# Nanobody swaps against a bacterial FeoA-like protein

Target sequence: MVLSKIDKGKEVTLRNIMGGRGIRSRLYSMGLIPGVKFTVLNENSSGPVMISLKDSRLAIGRGMAQKIVVD

Starting nanobody (VHH) sequence: EVQLVESGGGLVQPGRSLTLSCAASGFTVSDYEMIWYRQAPGKQRELVAYIVLDITYYADSVKGRFTISRDNAKNSIYLQMNSLRPEDTALYYCAAQEIIYAGSPPPEKYWGQGTQVTVSS

A model of the two together, with the target as the first chain:
Amino acid sequence: MVLSKIDKGKEVTLRNIMGGRGIRSRLYSMGLIPGVKFTVLNENSSGPVMISLKDSRLAIGRGMAQKIVVD
Amino acid sequence: EVQLVESGGGLVQPGRSLTLSCAASGFTVSDYEMIWYRQAPGKQRELVAYIVLDITYYADSVKGRFTISRDNAKNSIYLQMNSLRPEDTALYYCAAQEIIYAGSPPPEKYWGQGTQVTVSS
């Protein structure tokens, strides 16, 4: 399932990032690596997907959230 | 130039309420993660509450007693503190940081000077 479709409050595990090496590398450097767990903080179809990764809040644009596979 | 000015601190009795304010200039509070921290003497600074977009968070020690809010017209945030206890005694800081977007460099964090809250009989 892609991150853009996950409901508020769900804890998910990153499985894959679809797209080129550049975007994958940048997301990995921020700690979005396969196997990491994080929580979706908002349900907002018009704005970014907000996640809680460790103790940080991270905004993920909707286009990018469609490329992030979680389970 | 970014500035954060806290106000509303003071000496209050246990069980009473106090409202802290943080007035921001140089940026729009709705575009930022706005945070209240506190630091008691001899202790590490601890996160109290934050507000970012429509998301709020509270430390367990204050949950149910403290409420953070944002007033976009006044470009300010507030911390409503109810049922105050002596352990809430601390210097309270307002902080601000641009929303961190995936793939972007981390933004700087800005700090206010703090406002003292003392809860004592």

The target is a bacterial ferrous iron transporter FeoA-like domain-containing protein. Its site spans strand residues M50, R57, L58, A59 and I60, helix residues R26, L27, M30 and M64, and loop residues L41, N42, G47, P48 and G61. Numbering runs sequentially along each chain, without an antibody scheme.

All structures and binding outcomes here are computed rather than measured. Each step makes one or more swaps in the incumbent, the best binder so far, and is compared with it. The first incumbent is the starting nanobody, which cannot be placed reliably on the target.

## CDR3 and CDR1 at the strand and helices

Problem 1. Does I100H, in CDR3, leave binding intact?

Solution. Yes, and it greatly improves predicted binding. A definite pose emerges, with H100 resting against target M30 and L58 and its backbone hydrogen-bonded to that of target A59. A flat ring may fit here better than branched isoleucine, letting the backbones pair. This variant becomes the incumbent.

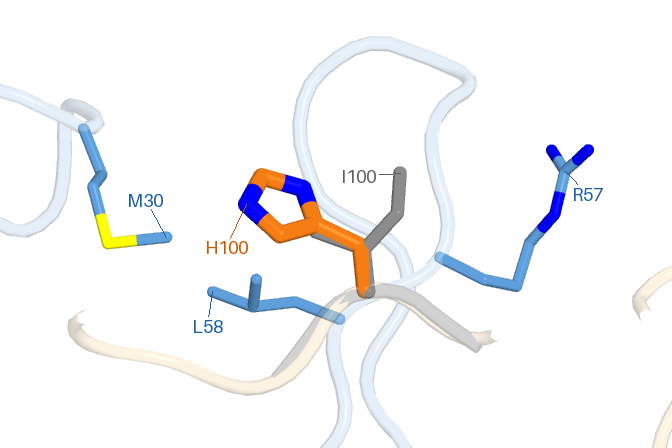
I100H is shown with the old side chain gray, the new one orange, and target M30, R57 and L58 blue. Only one of the repeated predictions is pictured each time, with dashes for its possible hydrogen bonds; the text goes by what most predictions agree on, which may be fewer bonds.

Problem 2. Does E33Y/Y101A, in CDR1 and CDR3, reduce the binder's affinity for the target?

Solution. Yes, it sharply reduces predicted affinity, leaving no reliable pose. In the incumbent, E33 forms a salt bridge with target R57, and Y101 lies against target P48 and A59. The swaps remove both the charge and that ring, so either loss could be responsible.

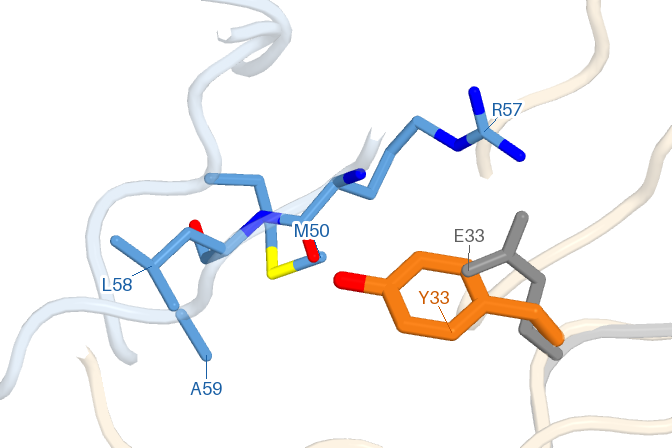
E33Y is laid onto the earlier pose beside target M50, R57, L58 and A59.

Problem 3. How would G103V, in CDR3, change engagement with the target?

Solution. It weakens modelled engagement. G103 only grazes target R26, L27 and M30, whereas valine leans on L27 and makes a backbone hydrogen bond to R26. These closer contacts do not explain the loss. Perhaps the loop needs glycine's small size or backbone freedom.

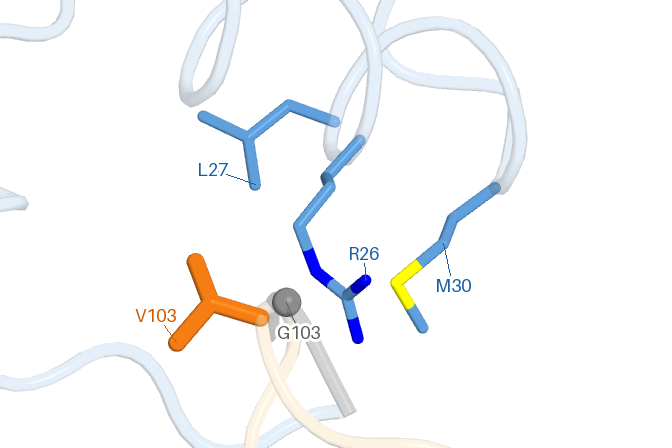
G103V is shown with target R26, L27 and M30.

## CDR2 and CDR3 around target R57 and P48

Problem 4. Does Y50R, in CDR2, make the association less stable?

Solution. Yes, the computed association becomes less stable. Both side chains lie against target R57, but arginine brings a positive charge close to another, which probably causes repulsion. Binder A102 also loses its contact with target L58.

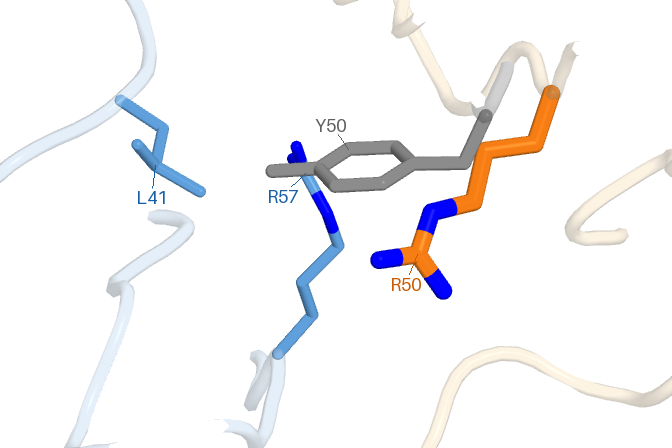
Y50R is shown with target L41 and R57.

Problem 5. If Y101W/S104L were made in CDR3, would binding suffer?

Solution. No, it is predicted to hold about steady. Tryptophan covers target P48 and A59 as tyrosine does, and leucine, like serine, only brushes target M30. The larger ring appears tolerated, but with no clear gain the incumbent stays.

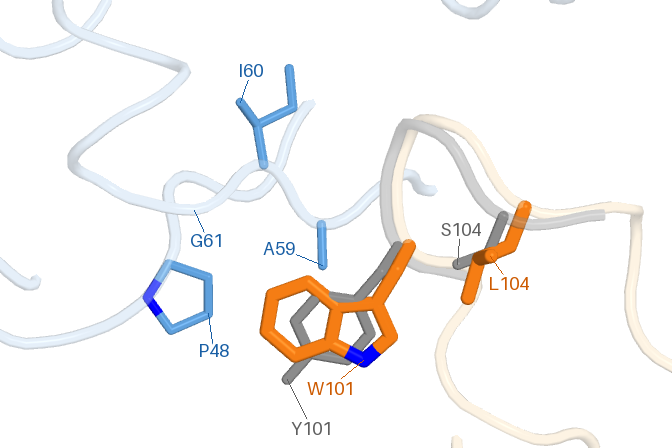
Y101W/S104L is shown with target P48, A59, I60 and G61.

Problem 6. Is Y101T/S104Y, in CDR3, a gain or a loss for binding?

Solution. Seemingly a large loss, with no dependable pose predicted. Threonine is probably too short to replace the Y101 ring on target P48 and A59. However, a bulky tyrosine where S104 skims target M30 could also interfere.

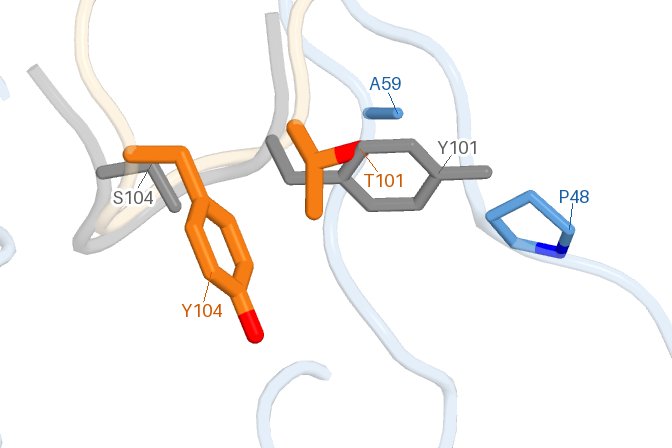
Y101T/S104Y is shown with target P48 and A59.

Problem 7. Does Y50D/V52T, in CDR2, leave binding intact?

Solution. No, it severely impairs predicted binding, and the pose becomes uncertain. Binder Y50 normally meets target R57, while binder V52 meets target M50. Aspartate complements arginine's charge but lacks a broad ring, and threonine puts a hydroxyl into a nonpolar contact. Either change may be costly.

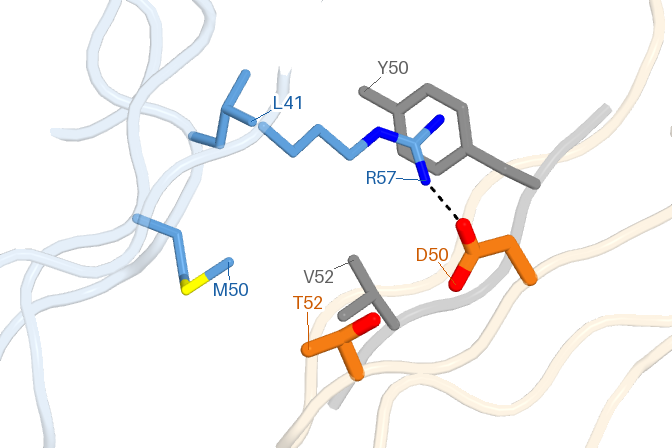
Y50D/V52T is shown with target L41, M50 and R57.

Problem 8. Does Y101K, in CDR3, reduce the binder's affinity?

Solution. Yes, expected affinity falls. Tyrosine sits against target P48 and A59, whereas lysine loses P48 and only skims target M30 and A59. Aromatic rings often stack well on proline, and this lone swap suggests that a flexible, charged chain is a poor substitute.

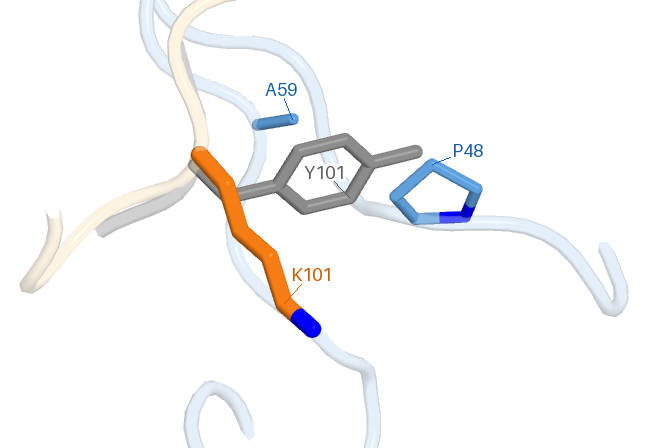
Y101K is shown with target P48 and A59.

Problem 9. How would L53R/Y101W, in CDR2 and CDR3, change engagement?

Solution. It strengthens predicted engagement, and both swaps join H100 in the incumbent. The partners are unchanged: R53 follows leucine onto target P48 and M50, and W101 keeps target P48 and A59. Arginine's long stem and tryptophan's wider ring may cover this patch more fully. Y101W gives no clear gain alongside S104L in step 5, which hints at a role for R53, but neither swap is tested alone.

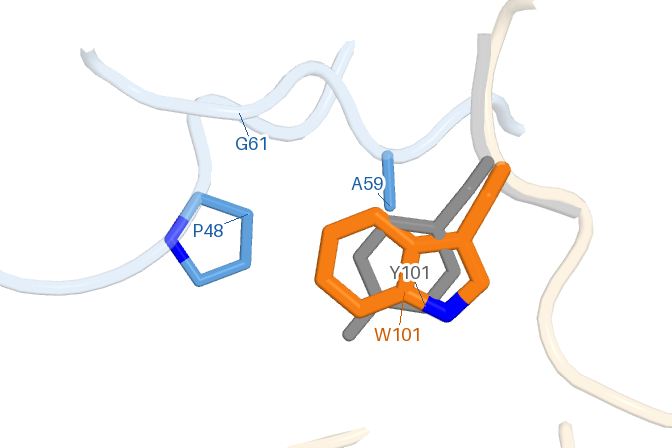
Y101W is shown with target P48, A59 and G61.

## The CDRs across the strands and helices

Problem 10. Does E33Y/G103F, in CDR1 and CDR3, make the association less stable?

Solution. Yes, the modelled association is far less stable and has no trustworthy pose. E33 can no longer form its salt bridge to target R57, and a large ring replaces the glycine beside target R26, L27 and M30. Steps 2 and 3 make both changes plausible causes.

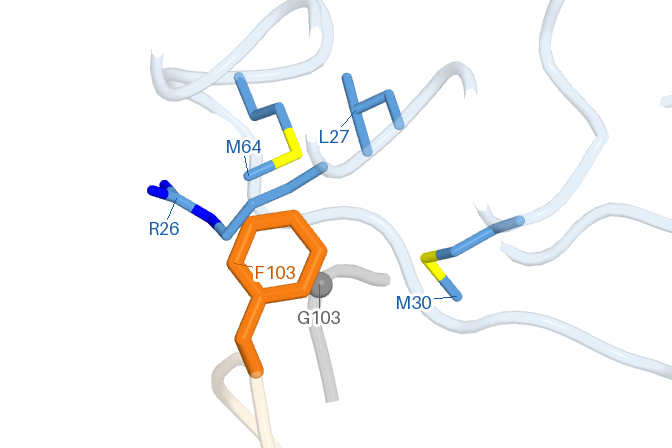
G103F is laid onto the earlier pose beside target R26, L27, M30 and M64.

Problem 11. If Y50F/S104M were made in CDR2 and CDR3, would binding suffer?

Solution. No, predicted binding holds roughly steady, and the incumbent stays. Phenylalanine preserves the contact with target R57, suggesting that tyrosine's ring matters more than its hydroxyl, perhaps through a cation–π interaction. Methionine, like serine, makes only glancing contact with target M30.

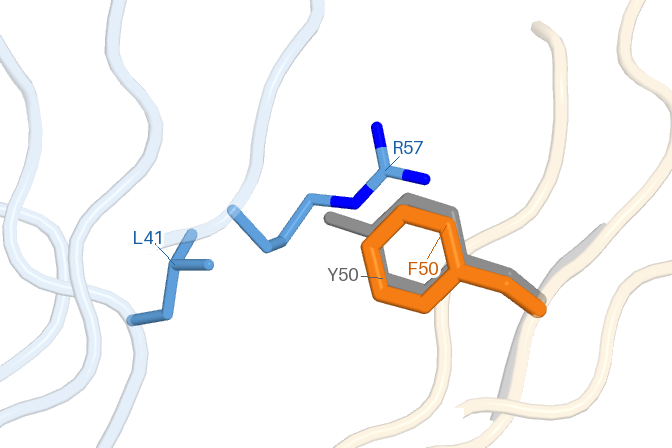
Y50F is shown with target L41 and R57.

Problem 12. Is V52F/H100L, in CDR2 and CDR3, a gain or a loss?

Solution. Seemingly a heavy loss in predicted binding, with no settled pose. Phenylalanine may crowd the spot where V52 meets target M50. Leucine may fit target M30 and L58 less well than histidine, upsetting the backbone bond to target A59. That would echo the starting isoleucine, though the two effects cannot be separated.

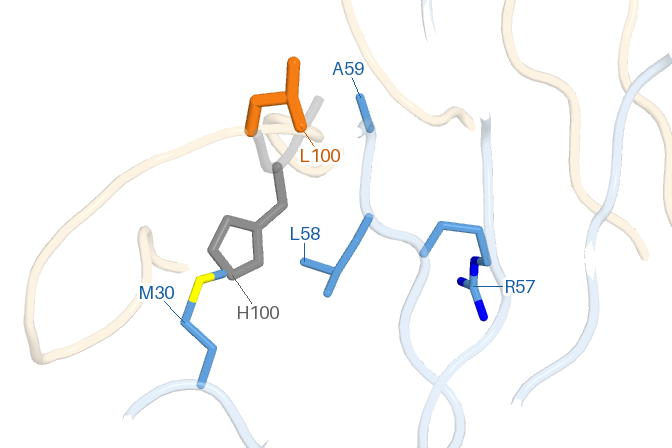
H100L is laid onto the earlier pose beside target M30, R57, L58 and A59.

Problem 13. Does R53M/H100Y, in CDR2 and CDR3, leave binding intact?

Solution. Yes, predicted binding is essentially untouched, so the incumbent remains. Methionine keeps arginine's contacts with target P48 and M50, suggesting that charge is dispensable there. Tyrosine retains histidine's contacts with target M30 and L58 and the backbone bond to A59, and also reaches target S56. Another flat ring thus seems acceptable at binder position 100.

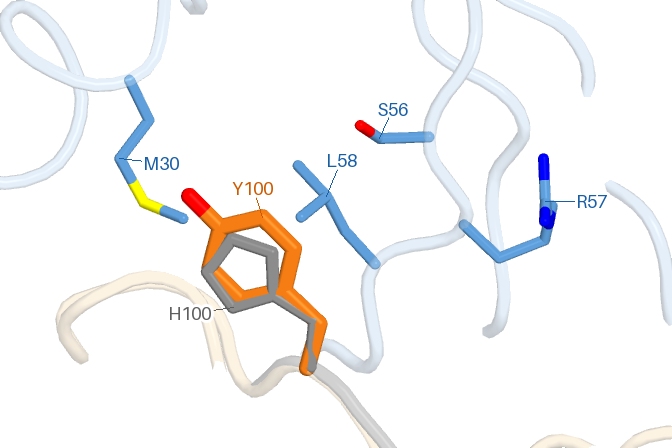
H100Y is shown with target M30, S56, R57 and L58.

Problem 14. Does G103R, in CDR3, reduce the binder's affinity?

Solution. Yes, it reduces computed affinity. Glycine's light touch on target R26, L27 and M30 gives way to a backbone hydrogen bond to R26 and packing against target M64. As with valine, the new contacts do not account for the decline, which again suggests a loop shape best suited to glycine.

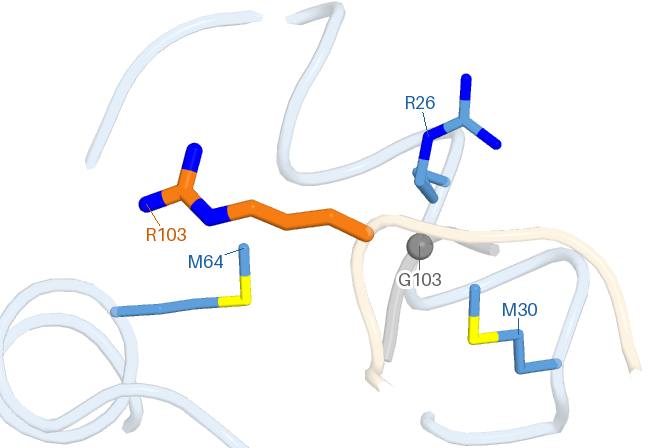
G103R is shown with target R26, M30 and M64.

## CDR1 and CDR2 around target L41 and R57

Problem 15. How would Y50Q/I55Y, in CDR2, change engagement?

Solution. It greatly weakens modelled engagement, and the binder cannot be placed with confidence. Glutamine removes the ring lying against target R57. Tyrosine may be too bulky where I55 nestles among target L41, N42 and M50. The share of each swap is unknown.

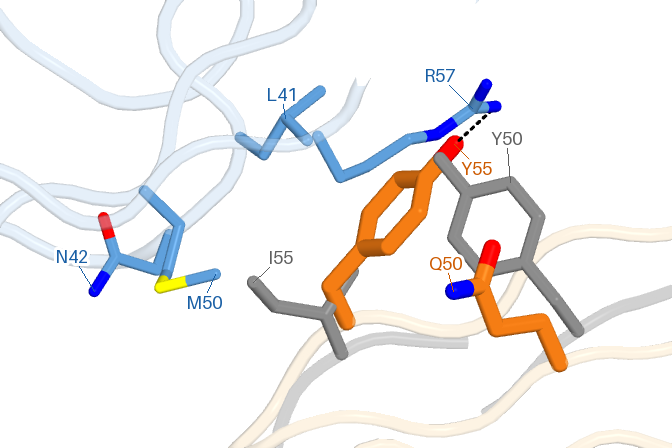
Y50Q/I55Y is shown with target L41, N42, M50 and R57.

Problem 16. Does I35L/Y57G, in CDR1 and CDR2, make the association less stable?

Solution. No, the predicted association becomes more stable, and both swaps enter the incumbent. Binder residue 35 only grazes target R57 before and after, and binder residue 57 has no lasting target contact in either form. The contacts leave this gain unexplained, and neither swap can claim it alone.

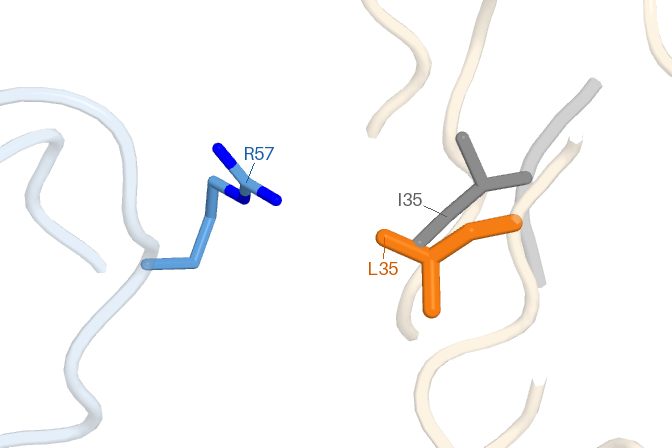
I35L is shown with target R57.

## The whole interface

The best design overall carries I35L/L53R/Y57G/I100H/Y101W. It has a confidently modelled interface and is predicted to bind far better than the start.

Final sequence: EVQLVESGGGLVQPGRSLTLSCAASGFTVSDYEMLWYRQAPGKQRELVAYIVRDITGYADSVKGRFTISRDNAKNSIYLQMNSLRPEDTALYYCAAQEIHWAGSPPPEKYWGQGTQVTVSS

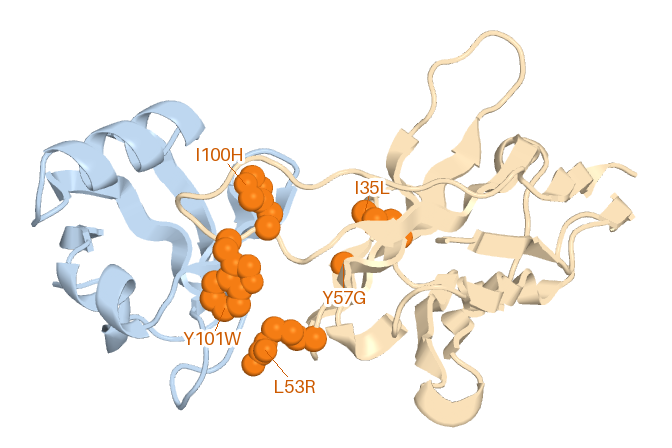
The final complex is shown with the target pale blue, the binder pale orange, and side chains that differ from the start as orange spheres.

The predictions favor a CDR3 whose backbone pairs with target A59 through binder positions 100 and 102. They prefer a flat ring at 100, histidine or apparently tyrosine, against target M30 and L58, and tryptophan or tyrosine at 101 over target P48. Binder A102 rests on target L58 and I60, though no alternative is tested. Position 103 does best as glycine, while 104 seems to accept serine, leucine or methionine.

Around target R57, the favored binder offers glutamate at 33 and an aromatic ring at 50. Around target M50, it offers aliphatic V52 and I55, plus a long side chain such as arginine or methionine at 53. The evidence for positions 33, 52, 53 and 55 comes only from paired swaps, as does the support for L35 and G57.

The predictions argue against arginine at binder position 50, loss of the ring at 100 or 101, and added bulk at 103, even when that bulk makes new contacts. More tentatively, they disfavor losing the acid at 33 or placing large aromatic side chains at 52 and 55.